A minibinder for an EfeO-type cupredoxin-like protein

The target was an EfeO-type cupredoxin-like domain-containing protein from a Candidatus Woesearchaeota archaeon: MRRFAFVLLLVFLAACARQPAEPRPAENVTGETPVFLNPGYHEIVIKDFKYNPKSLTVYQGDRVKWINQMPFVKSVWIWGVEENFIISPGKSWSHIFTEPGFYKYRDRFAQDMEGNITVLPYEERPDIKAKLEAEQ

The starting binder was a three-helix protein of 70 residues: QELSEEEQEEGEQALQAALDASGPLLNFEETKEVYRRRFGGSDSPAAQLLRQWIEAEEEYREQKEREEQQ

Computed backbone of the complex, before any changes:
Amino acid sequence: MRRFAFVLLLVFLAACARQPAEPRPAENVTGETPVFLNPGYHEIVIKDFKYNPKSLTVYQGDRVKWINQMPFVKSVWIWGVEENFIISPGKSWSHIFTEPGFYKYRDRFAQDMEGNITVLPYEERPDIKAKLEAEQ
Amino acid sequence: QELSEEEQEEGEQALQAALDASGPLLNFEETKEVYRRRFGGSDSPAAQLLRQWIEAEEEYREQKEREEQQ
């Protein structure tokens, strides 16, 4: 595989790494805010030292919420991001994925405790694709 | 012993800030050293959360070792 494919992957990971704690909901750019209609909401439950589901596919603009049902602090560390998001027992943390890509993540210390998120382009979402086809 | 909802939030923020200030992402052994150095002897919410986190990781490692012995 040529390094061009690797560069494309790094661009997506770099875009993910550009989101330190969470995307900014309010932008300084007037009239330029991306709009994702009716974004999906997904939950990942942290229990038994696992993320459930381990693999999740979402669309651009969707929100993913990690819910910590363990009696201990756990975390979400997305590959390529130097920040680590701490989740206290009984609490949750959410993230809005605005860039397509494949996002591996794990717990800070339990290295075998892994998960992944696949973020598909907004226009590939079935209802959006059907809408765009009907409007051509 | 049990933290209130507010204490958990305060502890989380303080713990996150302390780990961020320690430089590069720390491994488990380095994190235990941060606990000893910055939080040892403290009863703060951040200290309690970090202690619980360290204990959970130790329990996880023991569980994984037992599973590998099957």
């Amino acid at each position: 595989m040529r390094r061009f494919a690797f560069v494309l992957l790094l661009v997506f990971l770099a875009a993910c790494a550009r989101q330190p704690a969470e995307p900014r909901p309010a932008e300084n750019v007037t009239g330029e805010t991306p709009v994702f209609l009716n974004p999906g909401y997904h939950e990942i439950v942290i229990k038994d030292f696992k993320y459930n589901p381990k693999s999740l596919t979402v669309y651009q603009g969707d929100r993913v919420k990690w819910i910590n049902q363990m009696p201990f602090v756990k975390s979400v560390w997305i590959w390529g991001v130097e920040e680590n998001f701490i989740i206290s027992p009984g609490k949750s943390w959410s993230h809005i994925f605005t860039e397509p890509g494949f996002y591996k993540y794990r717990d800070r210390f339990a290295q075998d405790m892994e998960g992944n998120i696949t973020v598909l382009p907004y226009e590939e979402r079935p209802d959006i694709k059907a809408k765009l086809e009907a409007e051509q | 012993q049990e933290l209130s909802e507010e204490e958990q939030e305060e502890g989380e923020q303080a713990l996150q800030a302390a780990l961020d200030a320690s430089g590069p992402l720390l491994n488990f052994e380095e994190t235990k050293e941060v606990y000893r150095r910055r939080f040892g002897g403290s009863d703060s919410p951040a200290a309690q959360l970090l202690r619980q986190w360290i204990e959970a990781e130790e329990e996880y490692r023991e569980q994984k070792e037992r599973e590998e012995q099957q």

The site combined target strand residues, including Lys74, Ile86 and Lys91, with loops bearing Phe49, Phe72, Val73, Ser88 and Arg108 through Gln111. Initially, the binder's first helix lay against Ile86 and Ser88, its second against Phe109, and its third across Phe72, Val73, Phe109 and Ala110. Below, residues numbered above 70 belong to the target, and the rest to the binder unless labelled otherwise.

All structures and binding outcomes here were computed, and none was measured experimentally. Each design was made from, and compared with, the best one so far, called the incumbent.

Design 1. Y60W probably left the binder holding the target less tightly, according to the prediction. Tyr60, in the third helix, had packed against the target's Phe49 and Ala110. With tryptophan there was no reliable pose, so poor accommodation of the larger ring is only a guess. Tyr60 stayed.

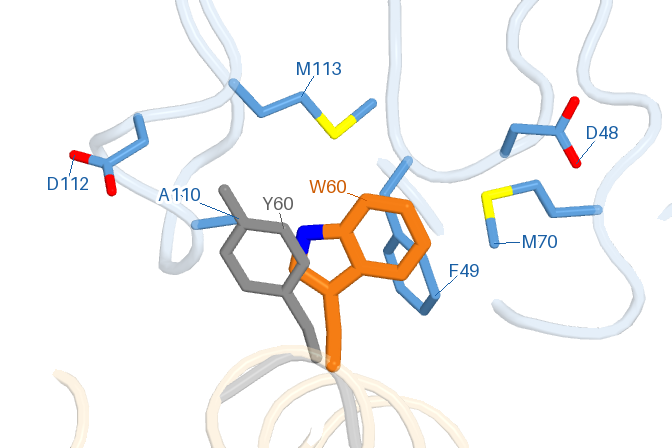
Y60W laid onto the earlier pose near target Phe49 and Ala110, with the old side chain gray, the new one orange and target residues blue. Only one of the repeated predictions is pictured each time, with dashes for its possible hydrogen bonds; some don't hold up in repeat predictions, and the text doesn't count them.

Design 2. Here is what W53V did: it greatly raised predicted affinity. Trp53, in the third helix, had hydrogen-bonded to the Val73 backbone and contacted Val73, Ser75, Ile86, Arg108 and Phe109. Valine touched just Phe72, Val73 and Phe109, and the binder shifted. Leu15 and Leu19 reached Phe109 as Phe28 left it, Asp20 formed a salt bridge with Arg108, and Glu57 escaped the like charge of Asp107. Removing the bulky ring apparently let the first helix share in burying Phe109. This became the incumbent.

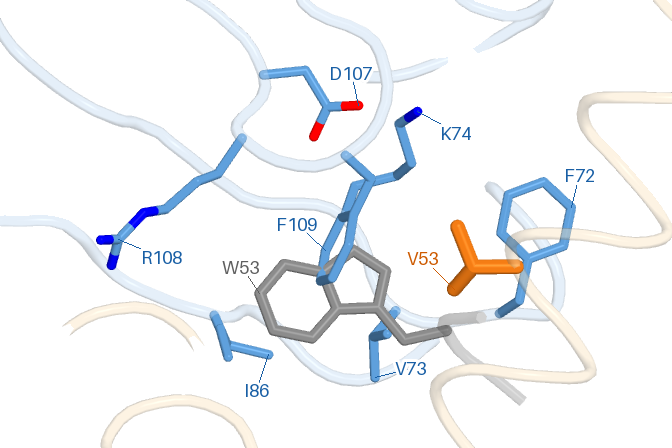
W53V among target Phe72, Val73, Ile86 and Phe109.

Design 3. With N27S/V53W applied, modelled binding was sharply reduced. Loop residue Asn27 had only grazed Gln111, and serine made no lasting contact. The restored tryptophan spread from Val73 to Phe109 again, the pose moved, and Leu15 and Leu19 lost Phe109. This near reversal of the previous design pointed to Trp53 as the likelier cause. Neither edit was kept.

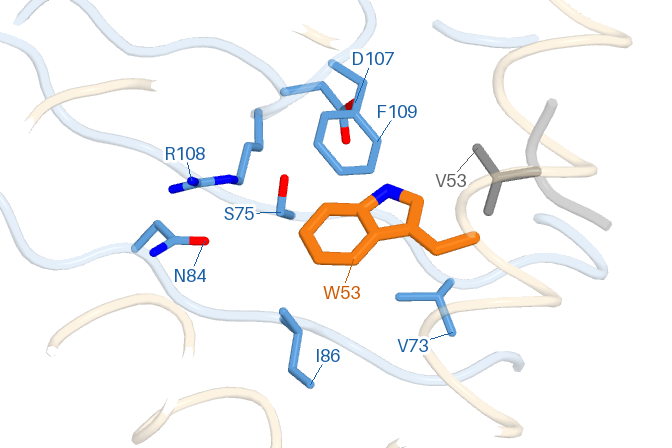
V53W against target Val73, Ser75, Ile86, Arg108 and Phe109.

Design 4. The D20W/E57F variant's predicted grip was much looser than the incumbent's. Asp20, in the first helix, exchanged its salt bridge with Arg108 for tryptophan packing on Glu82. Glu57, in the third, gave up a salt bridge with Lys74, while phenylalanine kept Ala110 and added the target's Phe49. Arg61 also lost its pairing with Asp112. Aromatic packing seemingly could not replace the charge pairs, though the edits' separate costs were unknown.

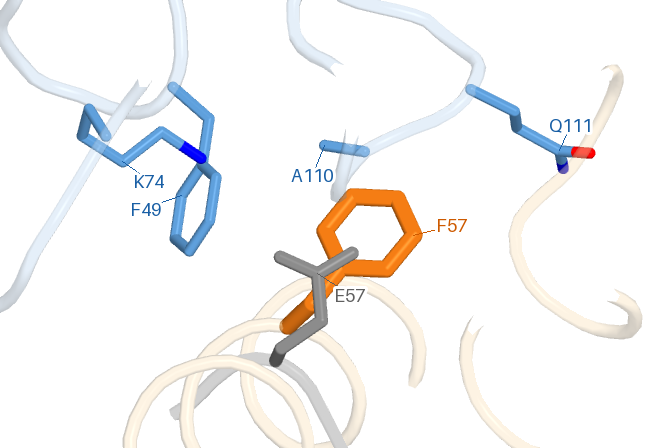
E57F beside target Phe49, Lys74 and Ala110.

Design 5. L19N/L25I probably left the binder far less tightly bound in the model. Leu19, in the first helix, had packed on Arg108 and Phe109. Asparagine added a hydrogen bond to Arg108 and touched Ile86, but left Phe109. Loop position 25, previously marginal, now packed on Arg108. In the shifted pose, Leu15 lost both Ile86 and Phe109. A polar amide plausibly suited this greasy patch poorly, although it was not tested alone.

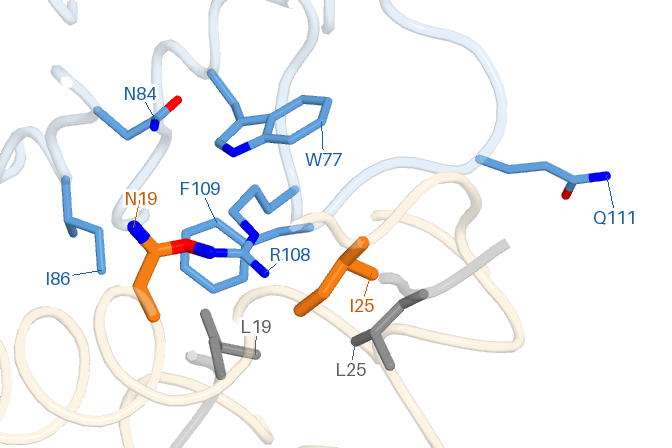
L19N/L25I near target Ile86, Arg108 and Phe109.

Design 6. L15M, on its own, steeply lowered computed affinity. Methionine retained this first-helix leucine's contacts with Ile86 and Phe109 and even added Val73. However, Phe28 and Thr31 lost hydrogen bonds to the Phe109–Gln111 stretch, and Glu57 approached Asp107 again. The longer, more flexible side chain may have disturbed how the neighboring helices sat. Leu15 stayed.

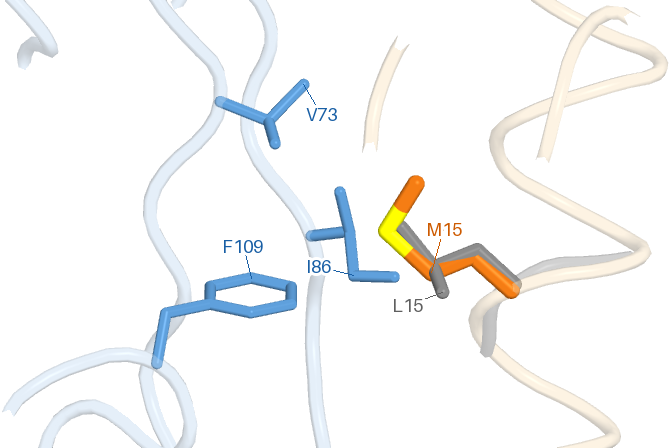
L15M with target Val73, Ile86 and Phe109, the old binder laid onto the new pose.

Design 7. With P24W/V53I applied, predicted binding fell far below the incumbent's. Loop residue Pro24 had brushed Trp77, whereas tryptophan found no steady partner. Ile53 kept Val73 and Phe109 but lost Phe72, and the binder adopted a different pose. Either crowding at position 53 or losing proline's rigidity could have been responsible.

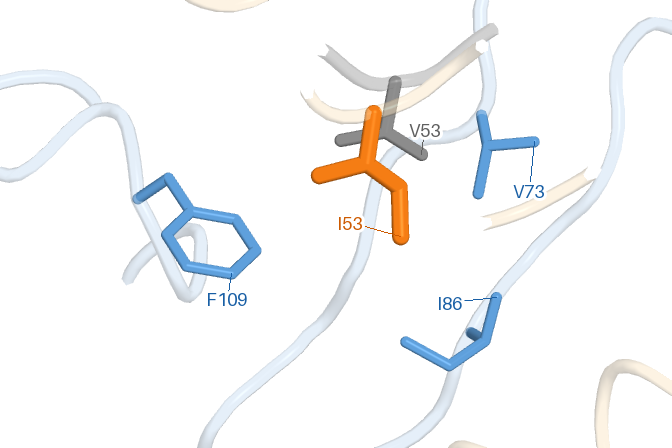
V53I with target Val73, Ile86 and Phe109, the old binder laid onto the new pose.

Design 8. The E12W/L50G variant's computed grip was far weaker. Glu12, in the first helix, had packed on Ile86 and hydrogen-bonded to Ser88, and Leu50, in the third, had packed on Phe109. The variant could not be placed with confidence. Tryptophan adds bulk, while glycine removes a hydrophobic side chain and tends to destabilize helices, so either was a plausible cause.

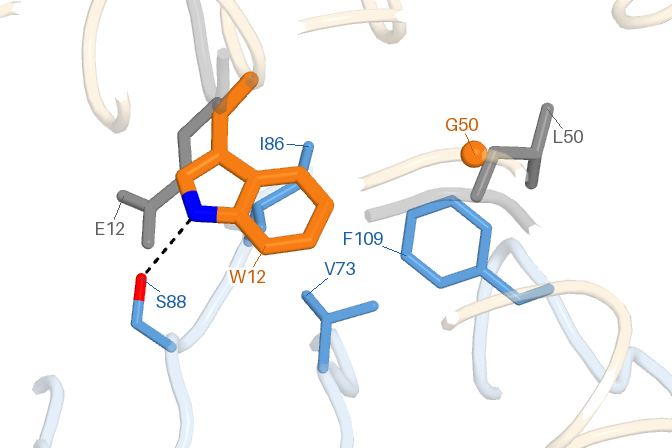
E12W/L50G near target Ile86, Ser88 and Phe109.

Design 9. E12V/L49I probably left the binder more tightly bound, by the model's estimate. Val12 gave up glutamate's hydrogen bond to Ser88 but kept Ile86, and Ile49, in the third helix, packed on Val73 as leucine had. Gln16 gained packing on Ile86 and Phe28 on Phe109 and Gln111, while Leu19 lost Arg108. A compact nonpolar residue may suit Ile86 better than a carboxylate, but neither edit could be credited alone. Both joined Val53 in the new incumbent.

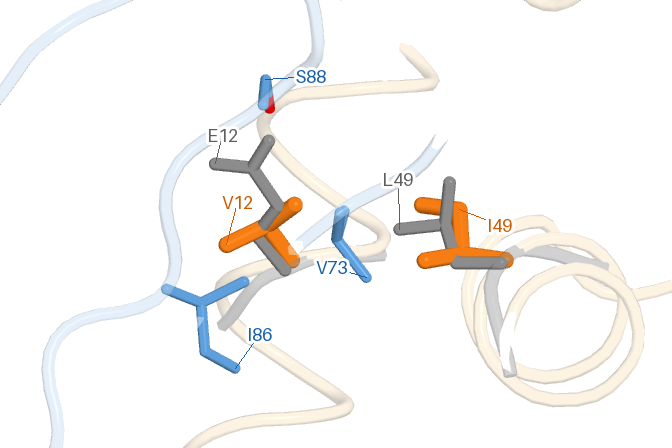
E12V/L49I beside target Val73, Ile86 and Ser88.

Design 10. What T31S did was lower the predicted affinity. Serine preserved this second-helix threonine's hydrogen bond to the Arg108 backbone, and Leu19 regained one there. The contacts did not explain the loss, though threonine's methyl group may help position its hydroxyl. Thr31 stayed.

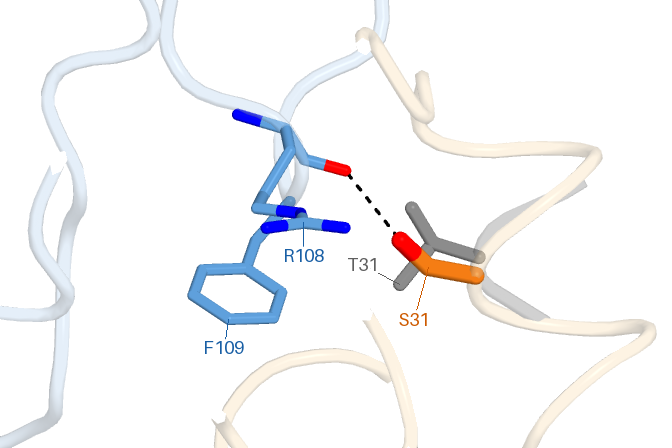
T31S by target Arg108 and Phe109, the old binder laid onto the new pose.

Design 11. With N27S/T31S applied, binding was expected to be reduced. Position 27 went from no steady contact to skimming Gln111. Ser31 lacked threonine's hydrogen bond to Arg108, and Glu57 lost its own to the Gln111 backbone. The result resembled T31S alone, suggesting that Ser27 mattered little.

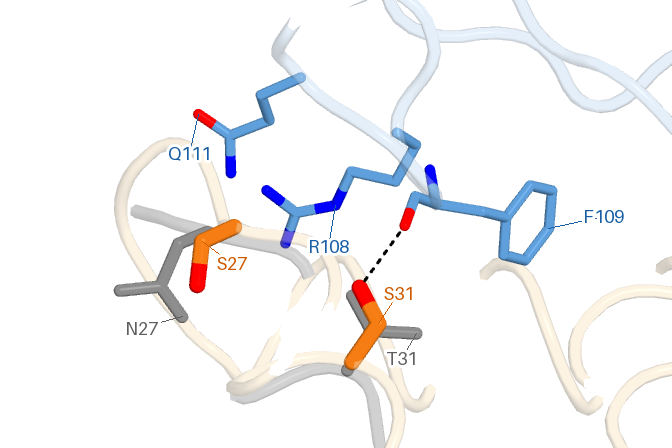
N27S/T31S near target Arg108, Phe109 and Gln111.

Design 12. The Q16E/E30G variant's predicted grip was about as tight as before. Glu16, in the first helix, still packed on Ile86 but lost glutamine's hydrogen bond to the Asn84 backbone. Position 30, in the second helix, had no steady target contact either way. That bond appeared dispensable, or was offset by new packing of Leu19 on Arg108 and Thr31 on Phe109. The incumbent stood.

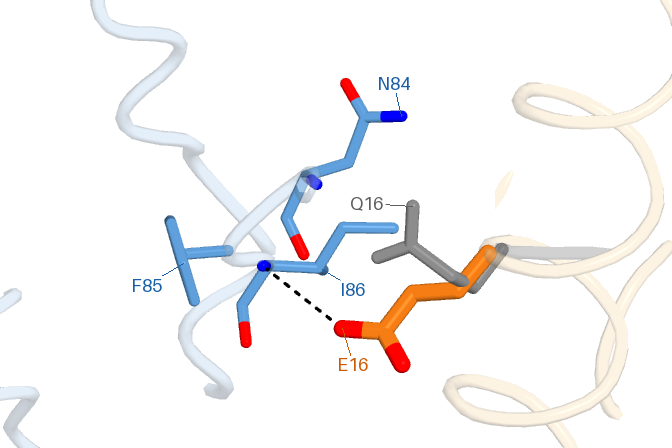
Q16E beside target Asn84, Phe85 and Ile86.

Design 13. L26D/T31S probably loosened binding, as modelled. Neither leucine nor aspartate at loop position 26 engaged the target steadily. Ser31 lost the Arg108 hydrogen bond and had no other steady contact, and Leu19's added packing on Ile86 and Arg108 did not compensate. Serine alone could have accounted for the decline.

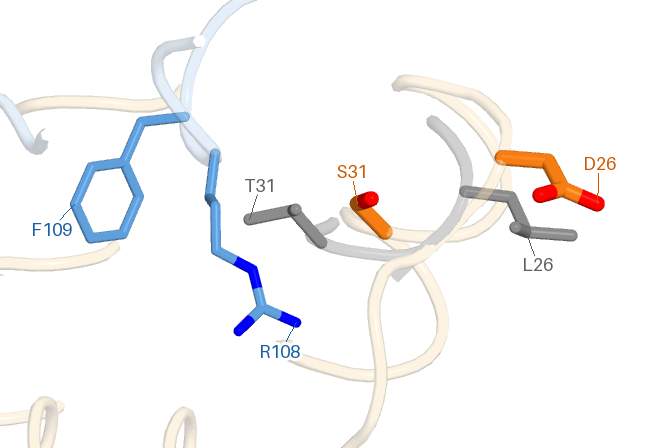
L26D/T31S with target Arg108 and Phe109.

Design 14. Here is what V12Y did: it lowered computed affinity. Tyrosine left valine's partner, Ile86, for Val73, Ser88 and Pro89. Meanwhile, Gln8 lost its hydrogen bond to Ser88, and Gln52 its bond to the Pro71 backbone. The large ring seemed to gain surface by displacing its polar neighbors. Val12 stayed.

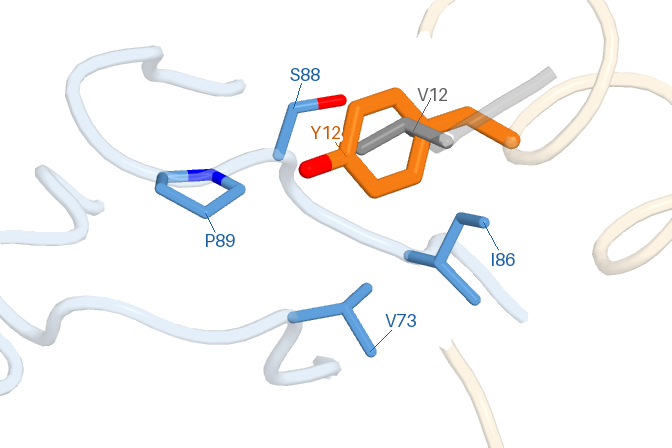
V12Y among target Val73, Ile86, Ser88 and Pro89.

Design 15. With T31S/L50F applied, predicted binding was roughly maintained. Ser31 hydrogen-bonded to Gln111 and the Phe109 backbone instead of Arg108, and Phe50 packed on Phe109 as leucine had. Phe28 lost Phe109, while Glu57 formed a salt bridge with Lys74. Because T31S alone had been unfavorable, phenylalanine may have offset it, but the pair did not displace the incumbent.

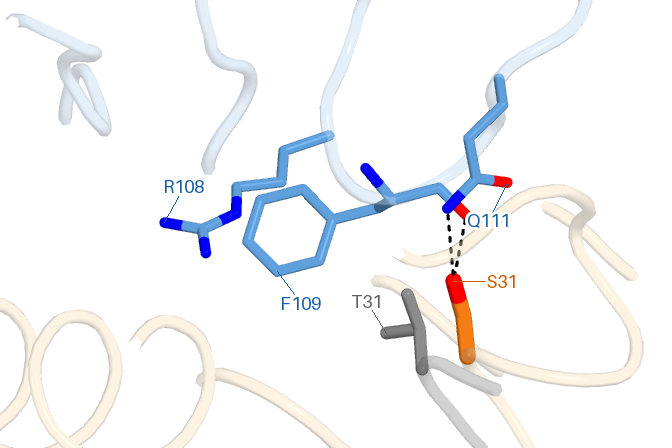
T31S near target Arg108, Phe109 and Gln111.

Design 16. The L25I/R61I variant's modelled grip was essentially unchanged. Position 25 stayed peripheral, brushing Trp77 instead of Arg106 and Arg108. Ile61, in the third helix, packed on Gln111 as arginine had, so the charge seemed unnecessary in this incumbent. Neither edit was kept, but the tolerance of Ile25 cast more suspicion on Asn19 in design 5.

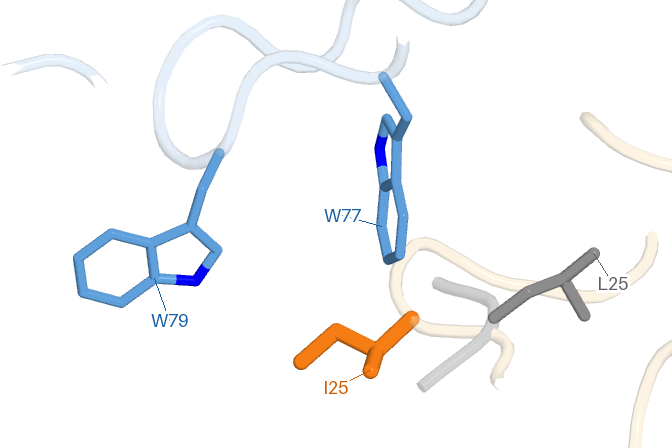
L25I near target Trp77 and Trp79, the old binder laid onto the new pose.

Design 17. Q63R probably left the binder holding on just as tightly, going by the prediction. Gln63, late in the third helix, had no steady contact, and arginine only grazed the target's Phe49. The position appeared too peripheral to matter, and the incumbent remained.

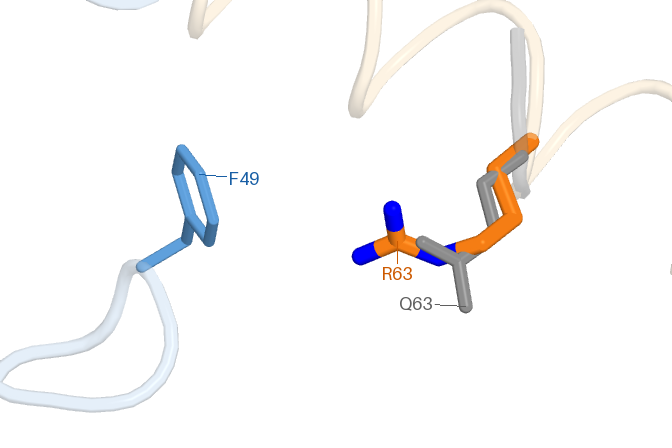
Q63R near target Phe49.

Design 18. Together, V12Y/R61G reduced the expected affinity. Tyr12 again traded Ile86 for Val73, Ser88 and Pro89, and Gln8 again lost its bond to Ser88. Gly61 kept little of arginine's contact with Gln111. The decline resembled that of V12Y alone, so tyrosine was a sufficient explanation.

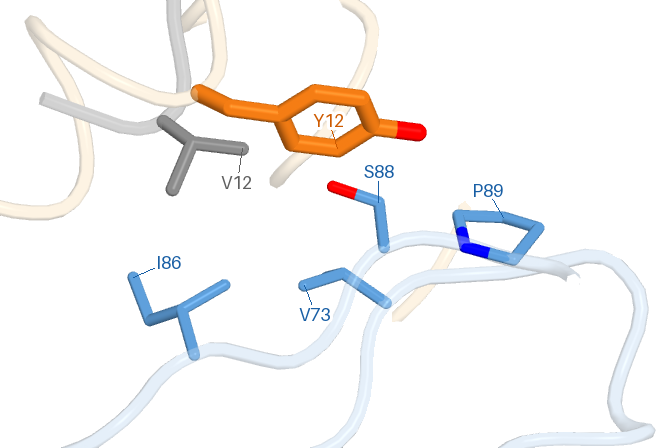
V12Y against target Val73, Ile86, Ser88 and Pro89.

Design 19. With V53M applied, predicted binding was greatly reduced. Methionine kept Val73 and Phe109, left Phe72, and extended to Ile86 and Arg108, much as tryptophan had. The pose shifted, and Leu15 and Leu19 once more lost Phe109. A long side chain here apparently occupied room that the first helix needed.

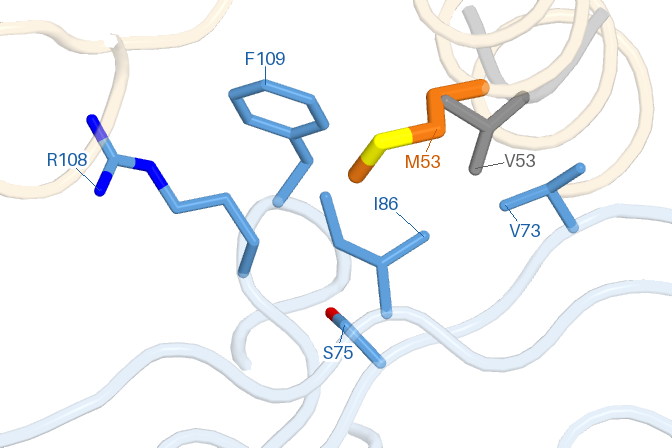
V53M among target Val73, Ile86, Arg108 and Phe109, the old binder laid onto the new pose.

The best overall was design 9, carrying E12V/L49I/W53V, with a confidently modelled interface and far stronger predicted binding than the start: QELSEEEQEEGVQALQAALDASGPLLNFEETKEVYRRRFGGSDSPAAQILRQVIEAEEEYREQKEREEQQ

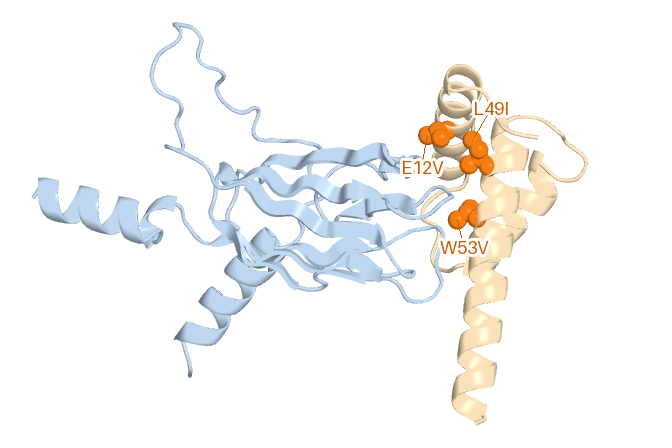
The final complex, with the target pale blue, the binder pale orange and side chains that differ from the start as orange spheres.

The predictions favored a closely fitted hydrophobic interface around the target's Phe72, Val73, Ile86 and Phe109. The clearest preference was for small Val53, which apparently left room for Leu15 and Leu19 to join Phe28 and Leu50 on Phe109. Compact aliphatic residues suited position 12, against Ile86, and position 49, against Val73. Around this core, the predictions favored Thr31 at the Arg108 backbone and Tyr60 on the target's Phe49, with Gln8, Gln52 and Glu57 supplying hydrogen bonds. Positions 16, 25, 30, 61 and 63 appeared more tolerant.

The predictions disfavored larger residues at 53, aromatics at 12, methionine at 15, tryptophan at 60 and, unless offset, serine at 31. On the weaker evidence of paired edits, they also disfavored a polar residue at 19, glycine at 50, and replacing the acids at 20 and 57 with aromatics. Throughout, how well a side chain let its neighbors fit seemed to matter more than how much of the target it touched.